# Reading a nanobody interface, change by change

The starting design is a 125-residue nanobody set against an immunoglobulin-like domain-containing protein from Gemella. All structures here are modeled, so every effect on binding is a prediction rather than a measurement.

Target sequence: MERRLERTFYFIIPENATIKVGEDLDLGKDGIIARKAGHSYLDDLIIEGEVDNTKPGTYELVYKVTIDNKEHKRKRLITVVDENV

Starting nanobody: QVQLQESGGGLVQAGGSLRLSCAASGRTISNYDVGWFRQAPGKEREFVAAITASGRTTKYVDSVKGRFTISRDNSKNTVYLEMNSLKPEDTAVYYCGARRQRVSHNFDEENFDYWGQGTQVTVSS

Here is the predicted structure of the unmutated complex.
């Protein structure tokens, strides 16, 4: 029965998001967990990609962490929408 | 916690060059957008230049475009401001600041949570 201790690896990123043109979003604040065997690797997190919040479209970000010489990646999509209200 | 230390300031003749360094400790700055700001006596602090954590986007105030270059070297945990063709009006205390990565590329001063103590740049005519 080894599953719980060996399954203490968590790499969780925030869900995909939709923002309006001109709206801001902090990409590295809440909702990120990068842990293995009780040790946090958040200080080693790299977020690749950028979002242009002035142009409607879908932007891809890649959240990366390297643990024990292995790279772990998670993709996040940010959609910018033009809403005339 | 990110601790920032500027260096490389000094006295230089107009037309000269300086390279400022913003060295980080406590944490890597690879996850942070970094900006340079400056404050001359009797004036408000003004934005000079910024570079995103990814390094893909740089932004400069118009008065320094073509003369200043911001860059980052994450292996040294350091951001640089290369200043060429310096003018007396560039005289100020230069501060580096760091903010967590954000969507906006406005680099508003209030979104910077960590600041160095500043380094003096003096350009004589």
């Amino acid at each position: 029965m080894e599953r719980r201790l060996e399954r203490t690896f968590y790499f969780i990123i925030p869900e995909n998001a939709t923002i309006k043109v001109g709206e801001d979003l902090d990409l590295g604040k809440d909702g990120i967990i990068a842990r293995k065997a009780g040790h946090s690797y958040l200080d080693d997190l790299i977020i690749e990609g950028e979002v242009d919040n002035t142009k409607p479209g879908t932007y891809e970000l890649v959240y990366k962490v390297t643990i024990d010489n292995k790279e772990h990646k998670r993709k996040r999509l940010i959609t910018v929408v033009d809403e005339n209200v | 916690q990110v601790q920032l230390q500027e260096s490389g300031g000094g006295l230089v003749q107009a037309g000269g060059s300086l390279r400022l360094s913003c060295a980080a400790s406590g944490r890597t700055i690879s996850n942070y957008d970094v900006g340079w700001f400056r404050q001359a006596p009797g004036k408000e602090r003004e934005f000079v230049a910024a570079i995103t954590a990814s390094g893909r986007t740089t932004k400069y105030v118009d008065s320094v475009k073509g003369r200043f270059t911001i860059s980052r070297d994450n292996s040294k945990n350091t951001v640089y401001l290369e200043m060429n063709s310096l003018k007396p009006e560039d005289t100020a205390v230069y501060y580096c600041g760091a903010r967590r990565q954000r969507v906006s590329h406005n680099f508003d001063e209030e979104n910077f949570d960590y600041w160095g103590q500043g380094t003096q740049v003096t350009v004589s005519s």

Numbering runs sequentially along each chain, without an antibody scheme. In the nanobody's CDR1 loop, R27 forms a salt bridge with target D43, and N31 hydrogen-bonds to the backbone of target L45. CDR2 gathers around target E50. In CDR3, Q101 and V103 pair backbone to backbone with target L27 and L25, while R102 faces target D24 and D26.

Changes are always in the nanobody, and the residues they contact belong to the target. Each variant is compared with the baseline, the best design so far.

## 1. S to T at position 104

S104 in CDR3 rests against D24 and hydrogen-bonds to it through its own backbone. How does threonine compare in predicted affinity?

Prediction: It falls short of the baseline. T104 keeps the same contacts and nanobody R100 gains one with G28, so the contacts do not explain the decline.

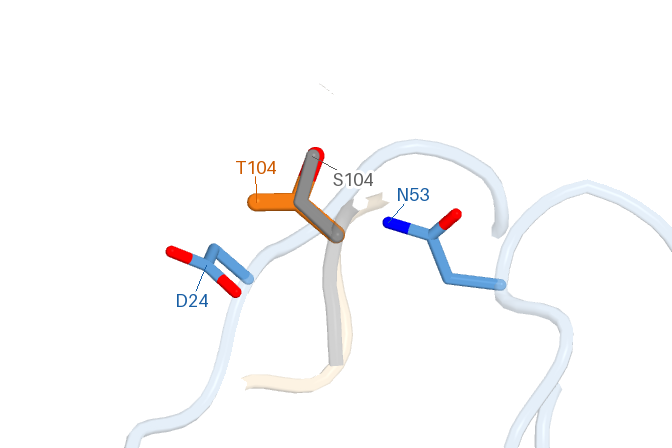
S to T at position 104 near target D24 and N53, with the old side chain gray, the new one orange and target residues blue. In every panel, a dashed line is a polar contact in that particular model; the text follows the consensus of the predictions, so the two can differ.

## 2. Q to D at position 101

Q101 pairs with the L27 backbone, lies against I47 and hydrogen-bonds to its backbone. Does aspartate give better predicted affinity?

Prediction: No, far poorer, and the model finds no convincing placement for the nanobody. Aspartate is shorter, cannot donate a side-chain hydrogen bond and probably suffers near so acidic a surface.

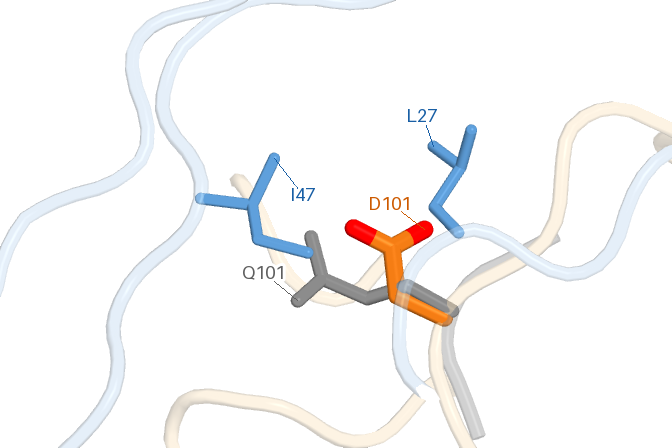
Q to D at position 101, with target L27 and I47.

## 3. T to L at position 57

T57 in CDR2 hydrogen-bonds to E50. Which is expected to bind more tightly, the leucine variant or the baseline?

Prediction: The baseline. L57 makes no lasting contact, and nanobody S54 and R56 no longer lie against E50. Losing the hydroxyl probably loosens the loop's hold on that carboxylate.

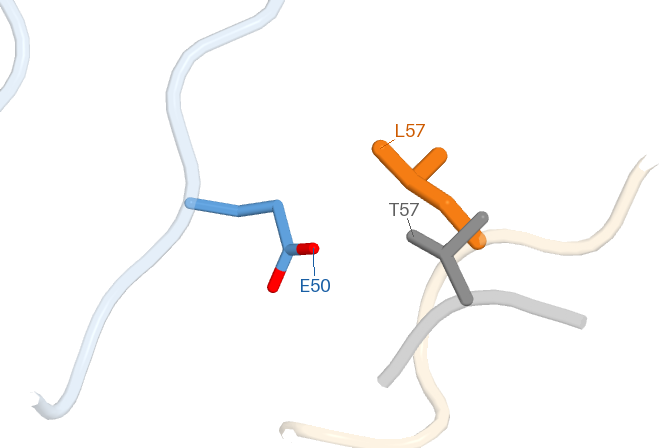
T to L at position 57, with target E50.

## 4. N to V at position 31, S to R at 54, T to R at 57 and R to K at 102

N31 bonds to the L45 backbone, S54 and T57 bond to E50, and R102 forms salt bridges with D24 and D26. Is there any predicted binding penalty?

Prediction: Yes, a large one, with no reliable docking arrangement. No single change can be blamed, but adding positive charge opposite an acidic patch appears not to be enough.

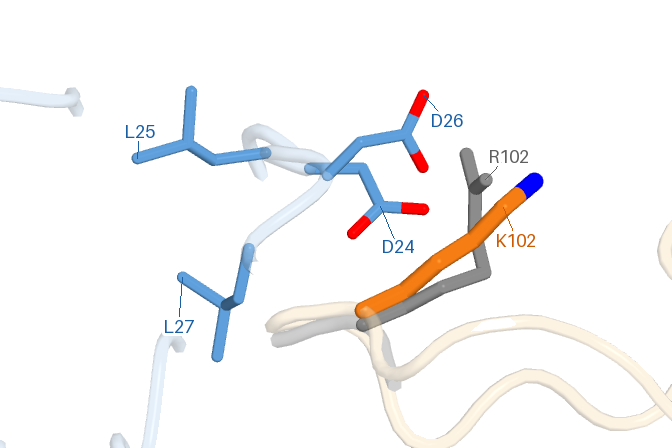
R to K at position 102, with target D24 through L27.

## 5. V to T at position 103

V103 nestles among I19, L25, L27, V51 and N53, and its backbone bonds to D24 and L25. How does threonine compare in predicted affinity?

Prediction: It far outperforms the baseline and replaces it. T103 still touches I19, L25, L27 and V51, adds hydrogen bonds to the E23 and L25 backbone, and pairs its own backbone with N53. Threonine has nearly valine's shape, so it likely fills the same pocket while its hydroxyl satisfies backbone groups at the rim.

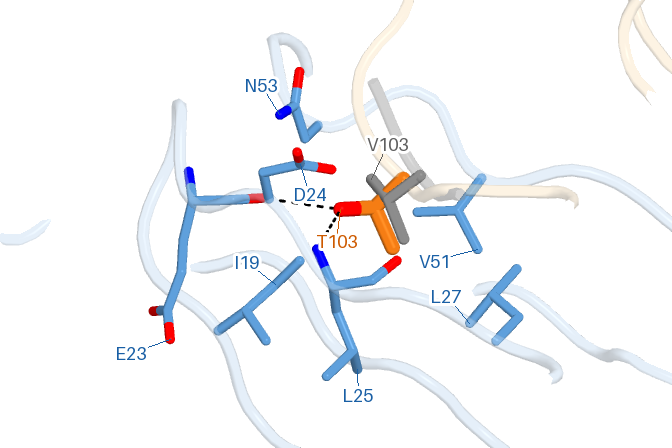
V to T at position 103, with target I19, E23, L25, L27, V51 and N53.

## 6. N to D at position 31, S to N at 54, R to Y at 102 and S to N at 104

N31 now bonds to the backbone of L45 and I47, S54 bonds to E50, R102 pairs with D24 and D26, and S104 touches D24. Does this set improve predicted affinity?

Prediction: No, it is far poorer, and the binding geometry becomes uncertain. Removing a positive charge and adding a negative one may hurt on this acidic face, though the changes cannot be separated.

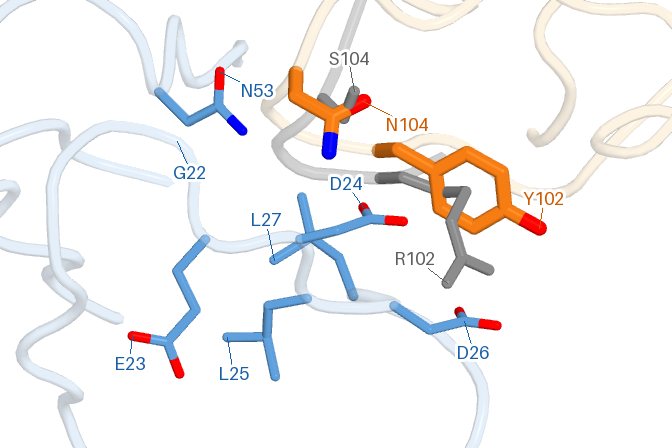
R to Y at position 102 and S to N at 104, laid onto the earlier design's pose near target D24, D26 and N53.

## 7. R to F at position 102

R102 lies along D24 and D26, forming salt bridges with both. Which should bind more tightly in the model, the phenylalanine variant or the baseline?

Prediction: The baseline, by a wide margin. F102 touches only D26, and nanobody R100 loses its own salt bridge to that aspartate. The ring probably fits poorly here, and nothing replaces the lost charge pairing.

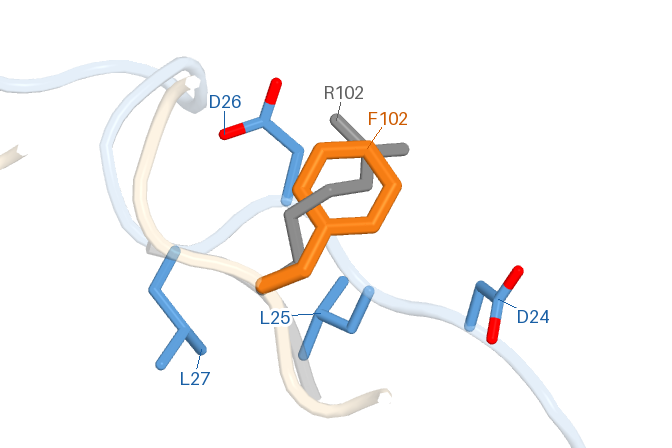
R to F at position 102, with target D24 through L27.

## 8. T to Y at position 28

T28 in CDR1 only grazes D43. Is there any predicted binding penalty from tyrosine?

Prediction: None, and no bonus either, so the baseline stays. Y28 reaches D44 and I46, but extra contact at this edge seems to add little.

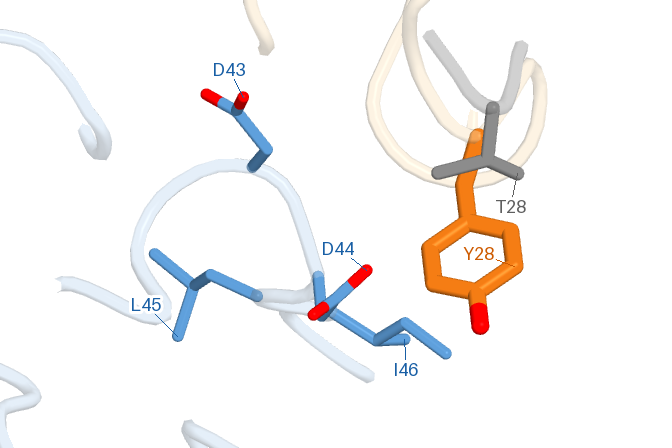
T to Y at position 28, with target D43 through I46.

## 9. T to F at position 57 and R to K at 102

T57 bonds to E50, and R102 pairs with D24 and D26. How does this variant compare in predicted affinity?

Prediction: It falls far short of the baseline. F57 hardly reaches E50, and K102 touches D24 without a salt bridge despite keeping the charge. Either loss could be responsible.

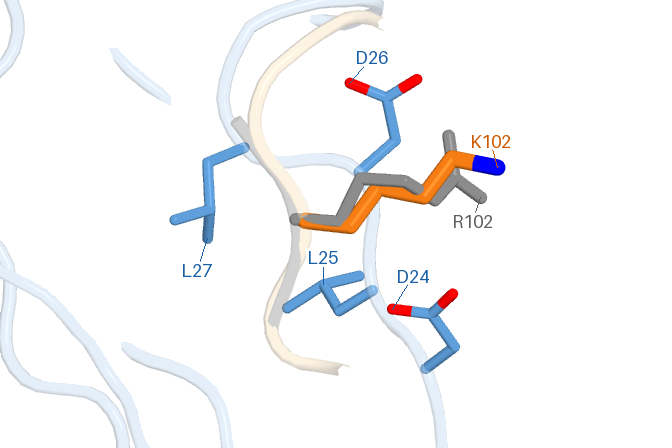
R to K at position 102, with target D24 through L27.

## 10. R to G at position 56, R to L at 102, H to L at 105 and N to R at 111

R56 leans on E50, R102 pairs with D24 and D26, H105 bonds to E50 and the V51 backbone, and N111 has no regular partner. Does this combination give better predicted affinity?

Prediction: Yes, and it becomes the baseline. The backbones of G56 and nanobody T57 now bond to E50, L102 touches D26, and L105 rests on D52. R111 takes over the salt bridge with D24, which may be why R102 can be spared. The gain belongs to the group as a whole.

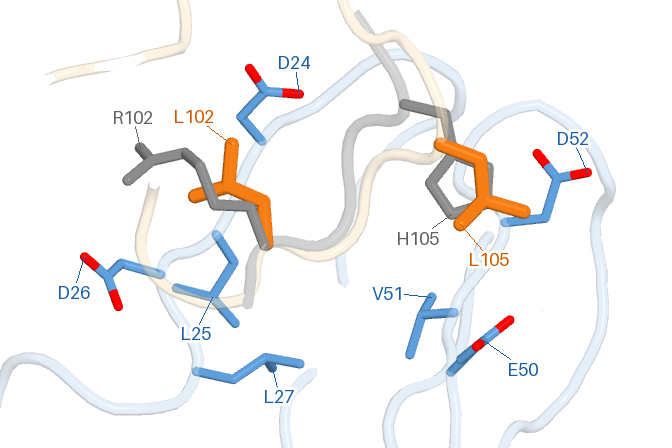
R to L at position 102 and H to L at 105, with target D24, D26, E50, V51 and D52.

## 11. R to F at position 100

R100 forms a salt bridge with D26 but sits close to the like charge of K29. Which is expected to bind more tightly, the phenylalanine variant or the baseline?

Prediction: Neither; they look equivalent, and R100 stays. F100 spreads over D26, L27, G28 and I47. Broader contact and relief from repulsion may offset the lost salt bridge.

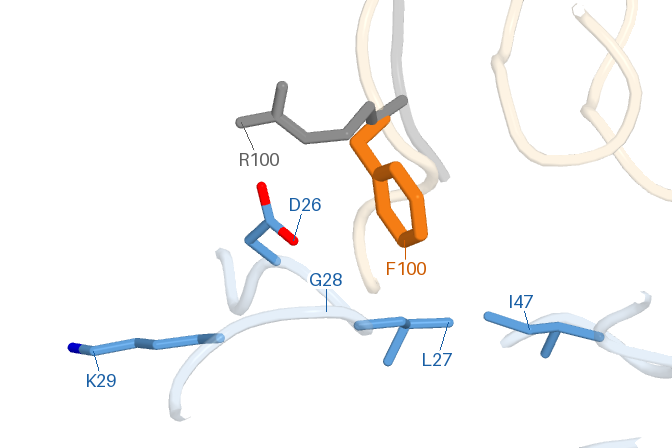
R to F at position 100, with target D26 through K29 and I47.

## 12. S to T at position 54 and L to I at 102

S54 bonds to E50, and L102 touches D26. Is there any predicted binding penalty?

Prediction: None; it is a bonus, and this variant is the new baseline. T54 keeps the E50 bond and also meets E48, while I102 lies along D24, L25 and D26. Both side chains branch close to the backbone, which may improve the fit, but their shares of the gain are unknown.

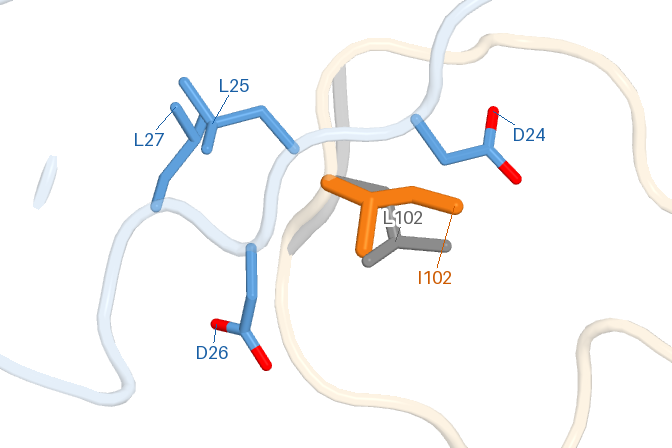
L to I at position 102, with target D24 through L27.

## 13. T to K at position 52 and R to H at 111

T52 touches and hydrogen-bonds to E50, and R111 forms the salt bridge with D24. How does this variant compare in predicted affinity?

Prediction: It falls far below the baseline. K52 touches E50 without bonding, and nanobody G56 and T57 lose their backbone bonds to it. H111 offers D24 only a hydrogen bond. Both acidic anchors appear weakened at once.

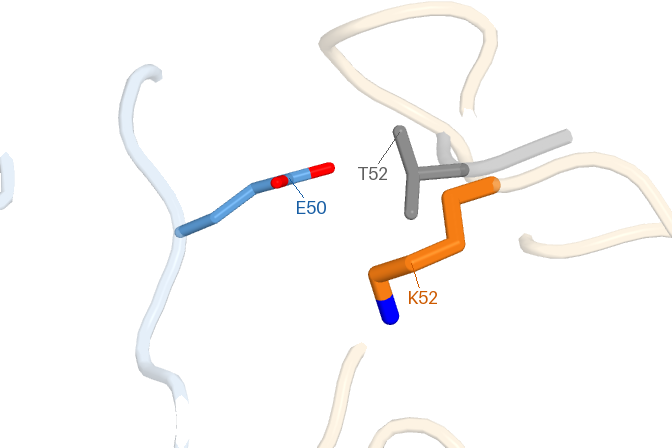
T to K at position 52, with target E50.

## 14. S to T at position 30 and I to Y at 102

S30 in CDR1 just brushes I46, and I102 lies along D24, L25 and D26. Does this pair improve predicted affinity?

Prediction: No, it is poorer. T30 settles against I46 and nearby CDR3 residues gain contacts with D24, but Y102 loses L25. The ring is a plausible cause, given the earlier phenylalanine, though it is not isolated here.

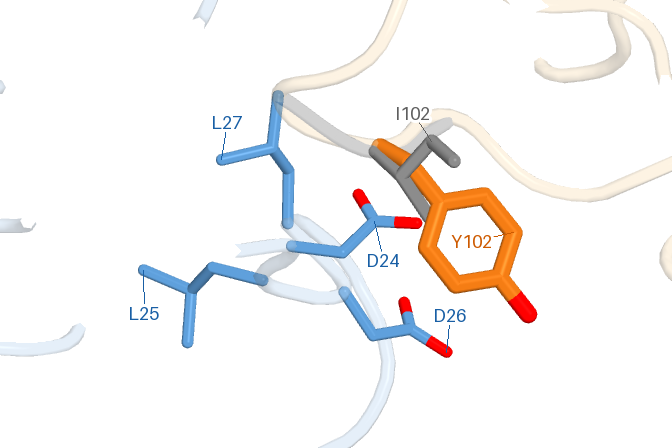
I to Y at position 102, with target D24 through L27.

## 15. L to H at position 105

L105 rests on D52. Which is expected to bind more tightly, the variant with the original histidine or the baseline?

Prediction: The baseline. H105 regains a hydrogen bond to E50, but nanobody T57 loses its backbone bond there and T54 leaves E48. Histidine may compete with CDR2 for E50, which suggests that leucine contributed to the gain in variant 10.

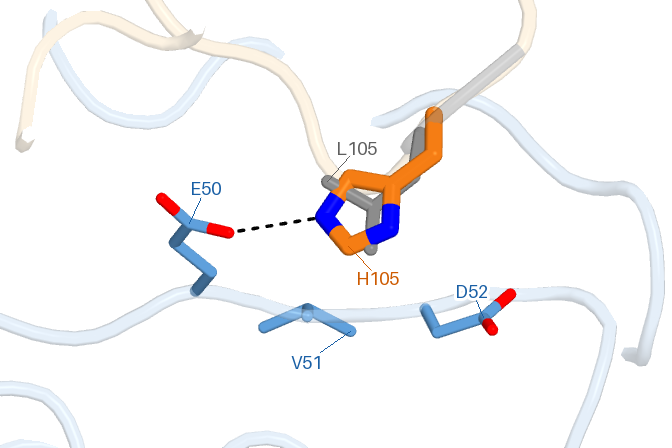
L to H at position 105, with target E50, V51 and D52.

## 16. T to M at position 103

T103 sits among I19, L25, L27 and V51, with hydrogen bonds to the backbone of E23, L25 and N53. Is there any predicted binding penalty from methionine?

Prediction: Yes, a large one, and no dependable complex emerges. Methionine lacks the hydroxyl and is probably too long for a pocket that accepts valine and threonine.

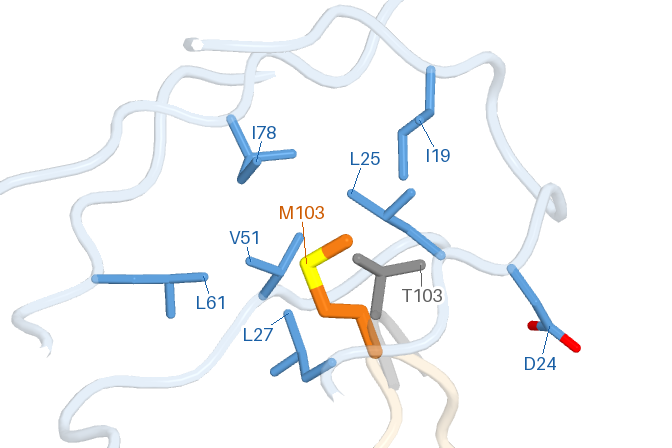
T to M at position 103, with target I19, L25, L27, V51, L61 and I78.

## 17. G to L at position 56 and L to G at 105

G56 bonds to E50 through its backbone, and L105 covers D52. How does this exchange compare in predicted affinity?

Prediction: It falls far short of the baseline. L56 scarcely meets E50, nanobody T57 loses its backbone bond to it, and G105 trades D52 for a backbone bond to N53. Glycine may allow a CDR2 turn that leucine resists, though the missing side chain at 105 could matter as much.

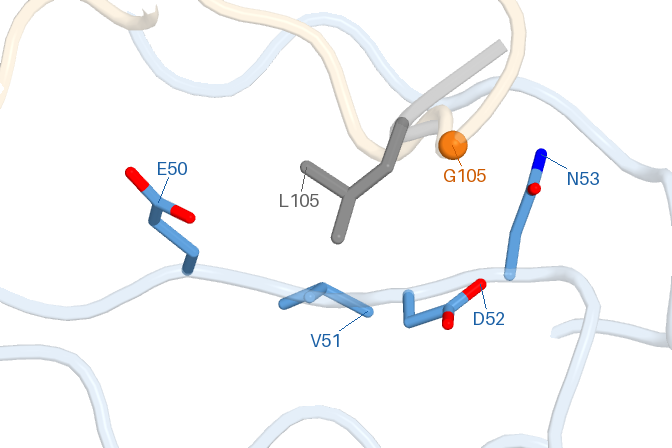
L to G at position 105, with target E50 through N53.

## 18. T to S at position 54 and Q to L at 101

T54 touches E48 and bonds to E50, while Q101 pairs with L27 and bonds to the I47 backbone. Does this variant have better predicted affinity?

Prediction: No, poorer. S54 keeps E50 but loses E48. L101 keeps the L27 pairing and touches I47, yet gives up the hydrogen bond to it. Either loss may account for the decline.

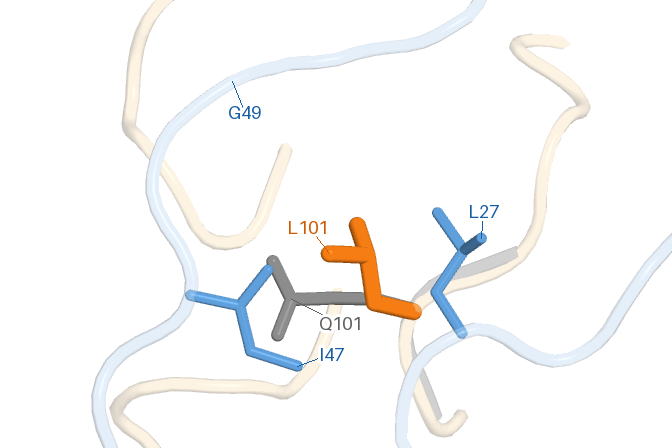
Q to L at position 101, with target L27, I47 and G49.

## What this target wants from a binder

The best design is variant 12, which carries T54, G56, I102, T103, L105 and R111. It has a confidently modeled interface and is predicted to bind far better than the start.

Final nanobody: QVQLQESGGGLVQAGGSLRLSCAASGRTISNYDVGWFRQAPGKEREFVAAITATGGTTKYVDSVKGRFTISRDNSKNTVYLEMNSLKPEDTAVYYCGARRQITSLNFDEERFDYWGQGTQVTVSS

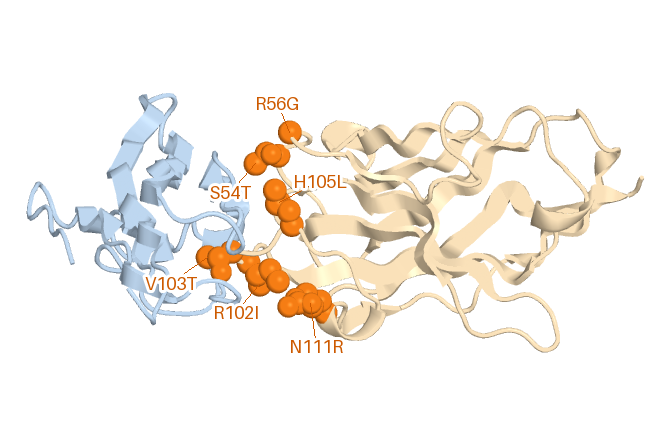
The final complex, with the target pale blue, the nanobody pale orange and side chains that differ from the start as orange spheres.

The predictions favor a CDR3 that pairs with the target backbone at L25, L27 and N53. At its center, position 103 does best with threonine, small enough for the hydrophobic pocket and able to bond to its rim. Glutamine suits 101, and isoleucine suits 102 in a design where R111 supplies the salt bridge to target D24. Leucine is favored over histidine at 105, and serine over threonine at 104.

Around target E50, the predictions favor compact hydrogen-bond donors: the hydroxyls of nanobody T52, T54 and T57, and the backbone of G56 and T57. Positions 28 and 100 tolerate aromatic rings without a clear gain.

The models argue against aspartate at 101, rings at 102, a long side chain at 103 and bulky replacements for the small CDR2 residues. Although the site is acidic, well-placed hydrogen bonds and a close fit appear to matter more than added positive charge.